# Designing an antibody Fv against a bacterial DUF2203 domain protein

Target, a bacterial DUF2203 domain-containing protein: MPIEHPAPRIFTLDEALSVFPRVTALTDHAVSAAAVVEAQLVAVKESAERRKELEAEYADVVRGWAQDVMRLGCEVKGLWLVDFDNGEGYYCWRYPEERLEYFHDYASGFTGRTKIA

Starting Fv: VH: QVQLQQSAAELARPGASVKMSCKASGYTIELYAMHWVKQRPGQGLEWIGYIFLLLDVLEYNQNFKDKTTLTADKSSSTAYMQLNSLTSEDSAVYYCAREKTLFILAYWGQGTLVTVSA VL: DIVLTQSPASLAVSLGQRATISCRASESVSSNGSDLLNWFQQTPGQPPKLLIYGASTLESGVPARFSGSGSGTDFSLNIHPMEEDDTAMYFCQQDKYFPYTFGGGTKLEIK

A model of the two together, with the target as the first chain:
């Protein structure tokens, strides 16, 4: 099932900070749900059918998280990586970071991010 | 059980390109990010980047973004890394590694040795 | 890039004794109460094998004689008691900052 990609929102810093607690809550829940399914996947040894069911459940958790986060206007750049487009680049966050405190321009990508002054 | 089977060693000349493979079994390749790591003899390990098909994400270490191309094919359950414009500094063992659900590199392929005869 | 400095570079330990390997990060690798530092073992001709993640959590199937400790910038891997199979290279690795980086390694051998 493909990921839907709604049009991204442009955030001011204040707007991104106001949405951020919802992003962390969605991500905390998804991380926990994914861990439960992963533990079941590790335990399953002998049923290809059960493994496929669990893989479908895992995919649903990850897709659901990505869709929920993108519906808030954010972009996802990986598991569990979230960008807030501000018109010049991105405020960016990765679980389990406590704060939204990094920025990267459009050219640098997530790996070139620096701390917001 | 999760297994990552990498392609055979490559011998190449400077300036050439090589493309190596990492065949995944025991899981559906698109569900987890697949990372690549370089190790030169007697040297530390260098993280290259990852591809994550479920989320349509591709990320590179900046030092490798002009050197490497990461791709994957769901139908063959295989991830690929291409190295371009080879030099002797590219001679290394290259590993694919799958993360757990929390970005921890828990499953590794056996490595592909690339030797650039310079 | 975050530099991880391991010490010592080489260590010889008698069977049954304690081996301690240090890893120091150039910046804190802690995030929201989690320490994003992992330890790998590598025997010659083999890929790295995950031993410990999150500074102190033992990976499934790894013997209890391995333990990890530390927080922030200073971390240790302990092996007690030292066994013959523990002769290997050991690497720390951080996954808080991209790019992920590894320590330079510590060679551990039986004295």
């Amino acid at each position: 099932m493909p990921i839907e990609h709604p049009a991204p929102r442009i955030f001011t810093l204040d707007e991104a900070l106001s949405v951020f607690p919802r992003v962390t809550a969605l991500t905390d829940h998804a991380v926990s749900a994914a861990a439960v399914v992963e533990a079941q996947l590790v335990a399953v040894k002998e049923s290809a059918e059960r493994r496929k069911e669990l893989e479908a459940e895992y995919a649903d958790v990850v897709r659901g998280w990505a869709q929920d986060v993108m519906r808030l206007g954010c972009e996802v750049k990986g598991l569990w990586l979230v960008d807030f487009d501000n018109g010049e680049g991105y405020y960016c966050w990765r679980y389990p970071e406590e704060r939204l405190e990094y920025f990267h321009d459009y050219a640098s990508g997530f790996t070139g991010r620096t701390k917001i002054a | 059980q999760v297994q990552l089977q990498q392609s055979a060693a490559e011998l190449a000349r400077p300036g050439a390109s090589v493309k190596m493979s990492c065949k995944a079994s025991g899981y559906t390749i698109e569900l987890y990010a697949m990372h690549w790591v370089k190790q030169r003899p007697g040297q530390g390990l260098e993280w290259i980047g990852y591809i994550f098909l479920l989320l349509d994400v591709l990320e590179y270490n900046q030092n490798f973004k002009d050197k490497t191309t990461l791709t994957a094919d769901k139908s063959s359950s295989t991830a690929y890394m291409q190295l371009n414009s080879l030099t002797s500094e590219d001679s290394a063992v290259y590993y694919c590694a799958r993360e757990k659900t929390l970005f921890i590199l828990a499953y590794w392929g056996q490595g592909t040795l690339v030797t650039v005869s310079a | 890039d975050i530099v991880l400095t391991q010490s010592p570079a080489s260590l010889a330990v008698s069977l049954g004794q304690r081996a301690t390997i240090s890893c120091r990060a150039s910046e804190s690798v802690s995030s929201n109460g989690s320490d994003l530092l992992n330890w790998f073992q590598q025997t010659p001709g083999q890929p790295p094998k995950l031993l410990i993640y999150g500074a102190s959590t033992l990976e499934s199937g790894v013997p209890a004689r391995f333990s990890g400790s530390g927080s922030g910038t200073d971390f240790s891997l302990n092996i007690h008691p030292m066994e013959e199979d523990d002769t290997a290279m050991y690497f720390c690795q951080q996954d808080k900052y991209f790019p992920y980086t590894f320590g330079g390694g510590t060679k551990l051998e039986i004295k």

The site spans a helical face (Glu38, Glu55, Tyr58, Val62, Arg63), a strand and loop from Lys77 to Trp80, and the region from Arg94 to Arg113. HC and LC mark the antibody's heavy and light chains, each numbered sequentially; unprefixed residues belong to the target. All structures and effects on binding are computed, not measured.

## Step 1

Problem: How does HC Leu31Ile/Thr101Pro, in CDR-H1 and CDR-H3, compare with the starting design?

Solution: It ranks better and becomes the current lead. HC Ile31 keeps Glu55 and Tyr58 but releases Ala59. HC Pro101 stays against Glu38, giving up Tyr58 and a backbone hydrogen bond to Trp80. HC Leu102 gains Tyr95, while HC Arg98 loses its salt bridge to Glu38. These mostly lost contacts do not explain the gain; proline may usefully stiffen the loop.

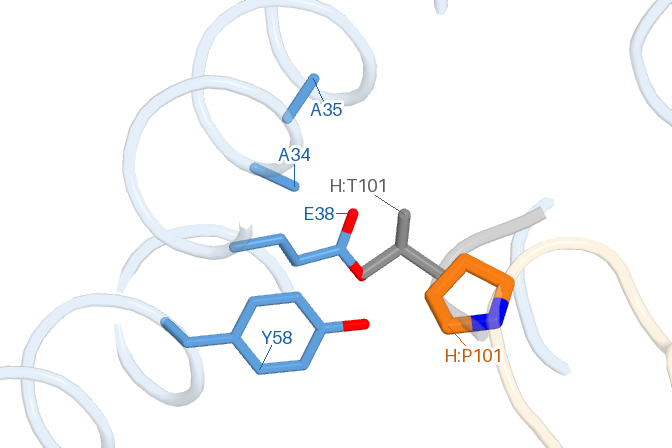
HC Thr101Pro near Glu38 and Tyr58, with the old side chain gray, the new one orange and target residues blue. Each close-up shows one of several predicted models, with close polar atoms joined by dashes; only those that persist from model to model count as bonds in the text.

## Step 2

Problem: What happens with LC Tyr97Asp/Phe98Glu, which makes two aromatic CDR-L3 residues acidic?

Solution: The modelled interface improves, and both mutations are carried forward. LC Tyr97 only grazed the target, whereas aspartate forms a salt bridge with Arg113. LC Glu98 preserves packing against Phe110 and Thr111 and adds a hydrogen bond to Thr111. Carboxylates seem to suit this arginine and hydroxyl, though their contributions cannot be separated.

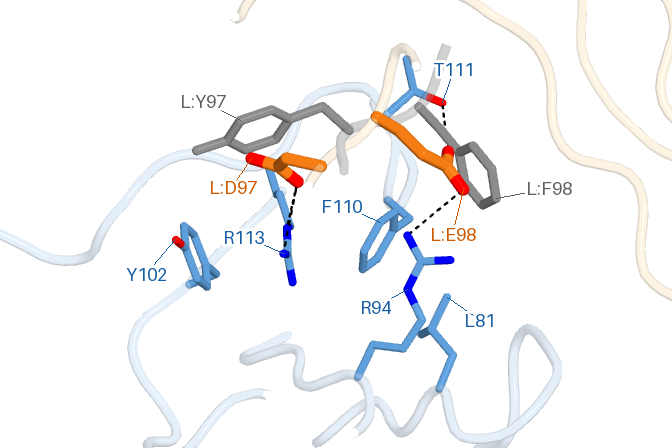
LC Tyr97Asp/Phe98Glu beside Phe110, Thr111 and Arg113.

## Step 3

Problem: How does HC Phe103Tyr/LC Asp95Ser, in CDR-H3 and CDR-L3, fare?

Solution: Predicted affinity is higher, making this the current lead. HC Tyr103 still lies against Arg94, and now also meets Tyr95 and hydrogen-bonds to its backbone. LC Asp95 had no stable contact, while serine's backbone bonds to Arg94. Together these gains plausibly outweigh the CDR-H3 packing lost at Leu79 and Trp80.

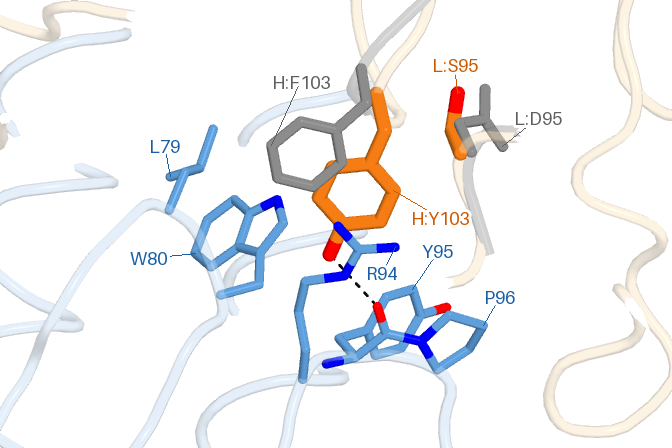
HC Phe103Tyr/LC Asp95Ser around Arg94 and Tyr95.

## Step 4

Problem: What follows from HC Leu55Tyr/LC Ser34Asp, in CDR-H2 and CDR-L1?

Solution: The design ranks far worse, so the current lead stays. HC Leu55 nestled against Val62, Gly78 and Leu79, and LC Ser34 brushed Pro96. The variant cannot be placed reliably, so its contacts are unknown. Tyrosine may fit the leucine's niche poorly, or aspartate may be repelled by the acidic loop beyond Pro96.

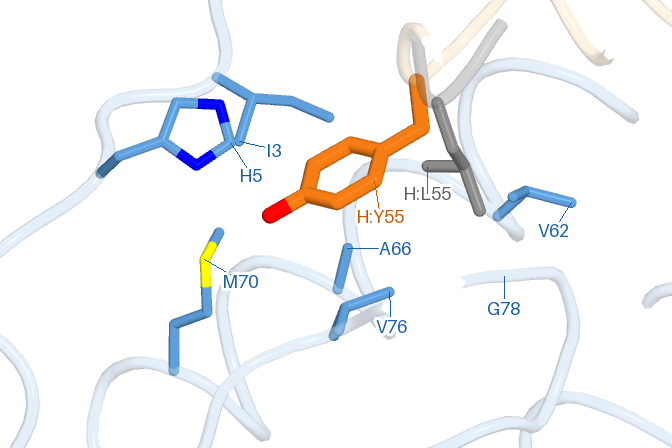
HC Leu55Tyr, laid onto the earlier design's pose, near Val62, Ala66 and Gly78.

## Step 5

Problem: What is the effect of HC Leu102Thr/LC Tyr100Arg, in CDR-H3 and CDR-L3?

Solution: Computed binding is essentially unchanged, and neither mutation is kept. HC Thr102 loses leucine's contact with Tyr95 and only skims Trp80. LC Arg100 replaces a hydrogen bond to Arg94 with a nearby like charge. Both look unfavorable, and although HC Pro101 gains Tyr58, the contacts leave this tolerance largely unexplained.

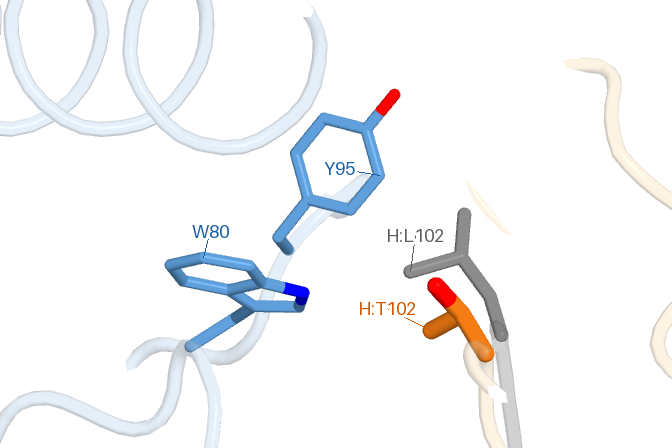
HC Leu102Thr beside Trp80 and Tyr95.

## Step 6

Problem: Where does HC Tyr103Phe/LC Glu98Asn, again in CDR-H3 and CDR-L3, rank?

Solution: It ranks lower and is dropped. Without the hydroxyl, HC Phe103 keeps Arg94 but loses Tyr95. The shorter LC Asn98 still touches Thr111, but loses that hydrogen bond and the Phe110 packing. Each mutation undoes contacts gained or held earlier, so either could be responsible.

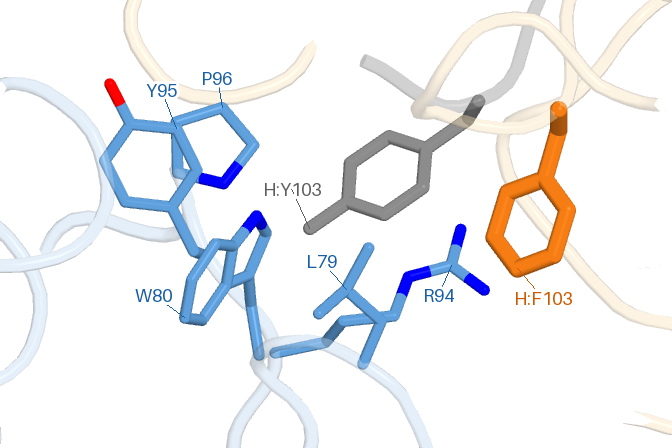
HC Tyr103Phe beside Arg94 and Tyr95.

## Step 7

Problem: How does HC Tyr32Phe/Pro101Leu, in CDR-H1 and CDR-H3, change the prediction?

Solution: It ranks about level with the current lead, which stays. HC Phe32 cannot hydrogen-bond to Glu38, but retains Tyr58 and picks up Leu41. HC Leu101 reaches Ala34, Ala35 and Trp80, and its backbone bonds to Glu38. New nonpolar contacts may offset the lost hydroxyl and the losses elsewhere.

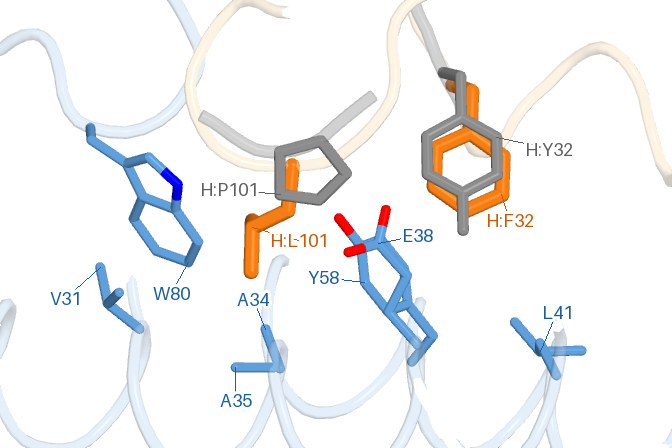
HC Tyr32Phe/Pro101Leu among Ala34, Glu38, Leu41, Tyr58 and Trp80.

## Step 8

Problem: What does HC Phe52Leu/LC Ser31Pro do in CDR-H2 and CDR-L1?

Solution: Predicted affinity hardly moves, and the pair is set aside. HC Leu52 retains little of phenylalanine's contact with Leu79. LC Pro31 loses serine's hydrogen bond to the Glu97 backbone but rests against both Pro96 and Glu97. A compact ring may be an adequate substitute on this loop.

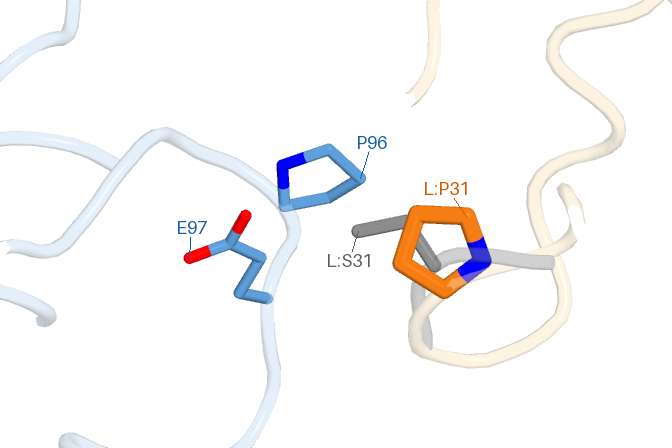
LC Ser31Pro beside Pro96 and Glu97.

## Step 9

Problem: How does HC Ile31Leu/LC Ser31Lys, in the first CDR of each chain, perform?

Solution: The modelled interface deteriorates sharply; the current lead stands. HC Leu31 trades Tyr58 for Ala59. LC Lys31 forms a salt bridge with Glu97 but loses the backbone hydrogen bond and approaches the positive Arg113. HC Tyr103 also lets go of Tyr95, suggesting that the new ion pair comes with a poorer overall fit.

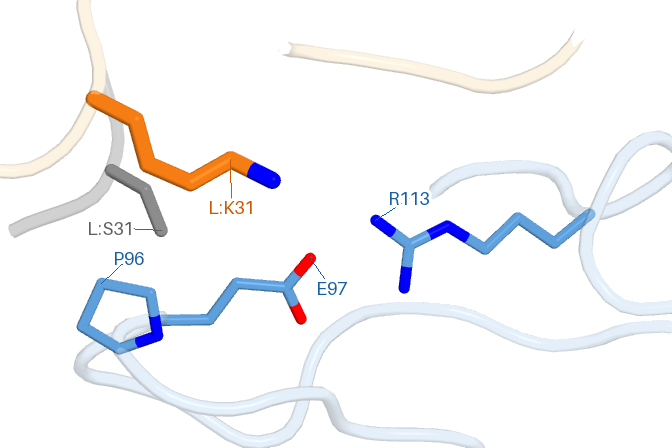
LC Ser31Lys near Pro96, Glu97 and Arg113.

## Step 10

Problem: What results from HC Leu54Asn/LC Ser95Ile, in CDR-H2 and CDR-L3?

Solution: Computed binding goes down steeply, and both are discarded. HC Leu54 covered Ala59, Val62 and Arg63; asparagine hydrogen-bonds to Arg63 and the Ala59 backbone but leaves Val62. LC Ile95 keeps the backbone bond to Arg94, while HC Tyr32 loses Glu38. Polar bonds may be a poor exchange for hydrophobic cover, though isoleucine's bulk could also matter.

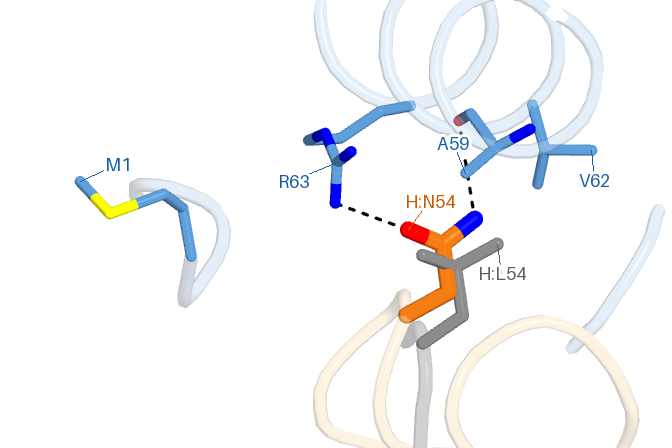
HC Leu54Asn against Ala59, Val62 and Arg63.

## Step 11

Problem: How does the design respond to HC Pro101Arg/LC Ser31Phe, in CDR-H3 and CDR-L1?

Solution: It ranks far lower and is not kept. HC Arg101 forms no lasting contact, even with Glu38, which proline touched. LC Phe31 lies against Pro96 and Glu97 without serine's hydrogen bond, and HC Tyr32 loses Glu38 and Tyr58. Either larger side chain might unseat the antibody.

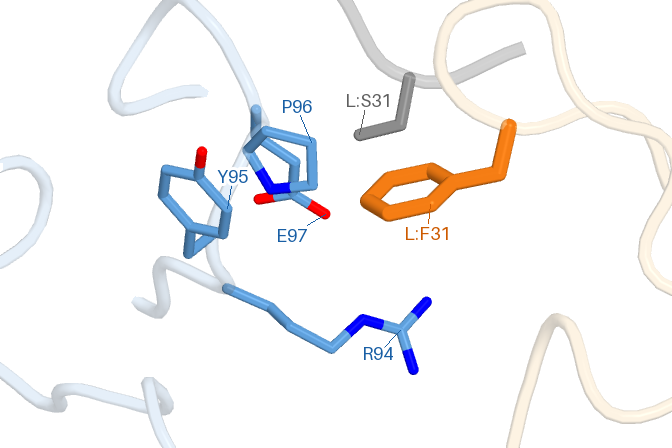
LC Ser31Phe beside Pro96 and Glu97.

## Step 12

Problem: What comes of HC Glu30Lys/LC Ser95Asp, in CDR-H1 and CDR-L3?

Solution: Predicted affinity is lower, leaving the current lead in place. HC Glu30 formed a salt bridge with Arg63, where lysine now puts a like charge. LC Asp95 loses the backbone bond to Arg94, and HC Tyr103 loses Tyr95. Repulsion is a likely contributor, but is not isolated.

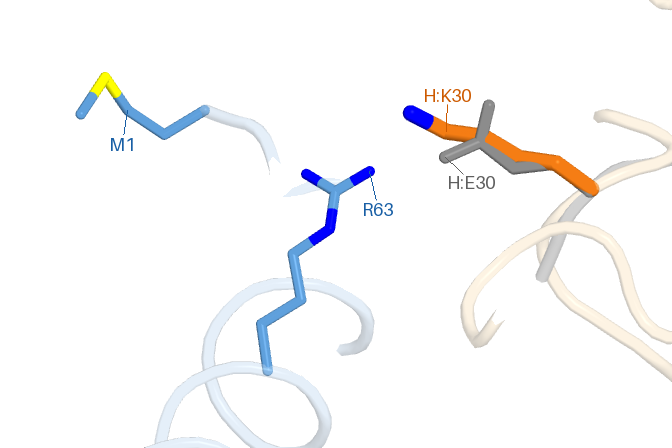
HC Glu30Lys near Arg63.

## Step 13

Problem: How does HC Leu55Met/Val57Glu, entirely within CDR-H2, rank?

Solution: It ranks much worse and is dropped. HC Met55 keeps Gly78 and Leu79 but loses Val62. HC Glu57 keeps Gly78 and bonds to the Leu79 backbone, yet gives up valine's packing against Lys77 without forming a salt bridge. This surface appears to prefer branched hydrophobic side chains.

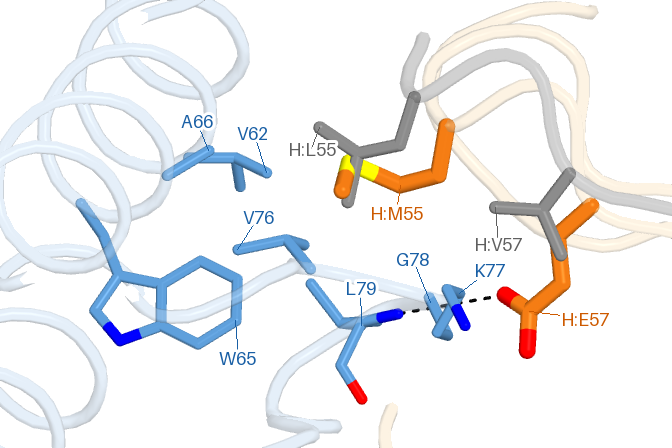
HC Leu55Met/Val57Glu near Val62, Lys77, Gly78 and Leu79.

## Step 14

Problem: What happens with HC Ile31Asp/Tyr103Phe, in CDR-H1 and CDR-H3?

Solution: Computed binding goes down greatly, so the current lead remains. HC Asp31 makes only glancing contact where isoleucine lay against Glu55 and Tyr58, and neighboring bonds to Glu55 and Arg63 disappear. HC Phe103 keeps Arg94 and swaps Tyr95 for Trp80. The drop exceeds that of step 6, which shared this phenylalanine, hinting that an acid beside Glu55 is costly.

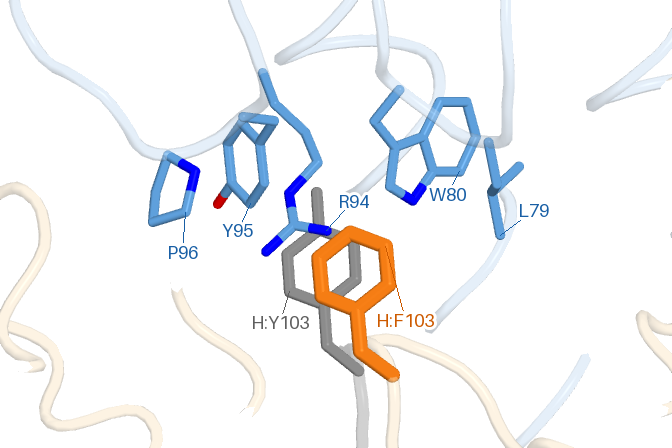
HC Tyr103Phe among Trp80, Arg94 and Tyr95.

## Step 15

Problem: What is the effect of HC Tyr103Trp/LC Ser34Leu, in CDR-H3 and CDR-L1?

Solution: The ranking is about the same, and neither is adopted. HC Trp103 loses the hydrogen bond to Tyr95 but spreads across Trp80, Arg94 and Tyr95. LC Leu34 settles against Pro96, which serine only brushed. Broader packing may compensate for the missing bond.

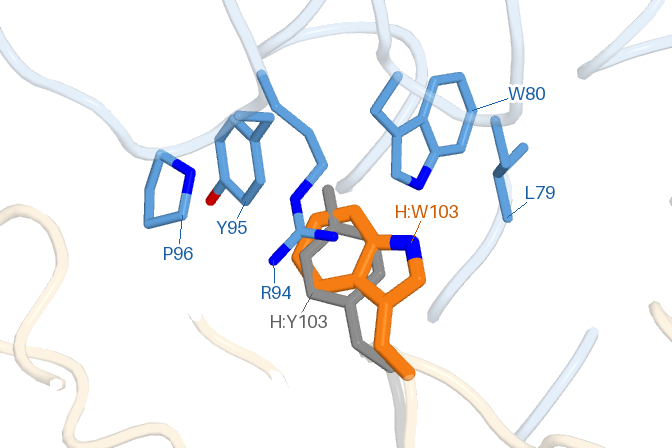
HC Tyr103Trp among Trp80, Arg94 and Tyr95.

## Step 16

Problem: How does HC Tyr103Gln/LC Ser31Trp, in the same two loops, fare?

Solution: Predicted affinity is far lower, and the pair is discarded. HC Gln103 holds none of tyrosine's contacts with Arg94 and Tyr95. LC Trp31 touches Arg94, Pro96 and Glu97 but lacks serine's hydrogen bond. Losing the HC ring, adding LC bulk, or both could explain the fall.

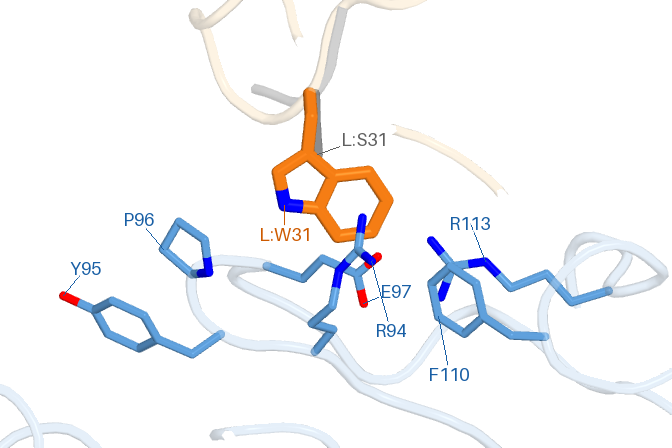
LC Ser31Trp near Arg94, Pro96 and Glu97, with the old binder laid onto the new pose.

## The final design and what the target wants

The best design comes from step 3 and carries HC Leu31Ile/Thr101Pro/Phe103Tyr and LC Asp95Ser/Tyr97Asp/Phe98Glu. It ranks far better than the start, with a confidently predicted interface.

Final Fv: VH: QVQLQQSAAELARPGASVKMSCKASGYTIEIYAMHWVKQRPGQGLEWIGYIFLLLDVLEYNQNFKDKTTLTADKSSSTAYMQLNSLTSEDSAVYYCAREKPLYILAYWGQGTLVTVSA VL: DIVLTQSPASLAVSLGQRATISCRASESVSSNGSDLLNWFQQTPGQPPKLLIYGASTLESGVPARFSGSGSGTDFSLNIHPMEEDDTAMYFCQQSKDEPYTFGGGTKLEIK

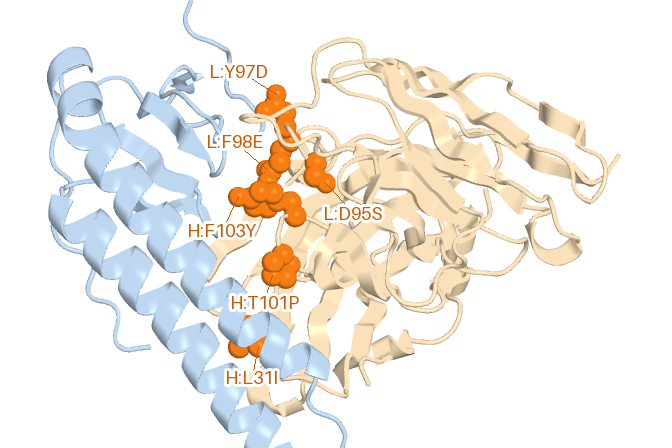
The final complex, target pale blue and antibody pale orange, with side chains that differ from the start as orange spheres.

Because mutations came in pairs, single-position preferences are inferences. On the helical face and adjoining strand, the predictions favor branched hydrophobic residues: HC Ile31 against Glu55 and Tyr58, and HC Leu54, Leu55 and Val57 across Val62 and Lys77 to Leu79. HC 101 suits proline or leucine near Glu38.

Around Arg94 and Tyr95, they favor an aromatic at HC 103, either tyrosine with its backbone hydrogen bond or the broader tryptophan. Small residues suit the adjacent sites: serine at LC 95, and serine or proline at LC 31. Acids are favored where they have partners: HC Glu30 with Arg63, LC Asp97 with Arg113, and LC Glu98 with Thr111.

The predictions argue against polar or charged replacements on the hydrophobic patch, long or bulky residues at LC 31, a nonaromatic HC 103, and positive charge facing Arg63. A new hydrogen bond or salt bridge is no guarantee of higher predicted affinity when the surrounding fit is lost.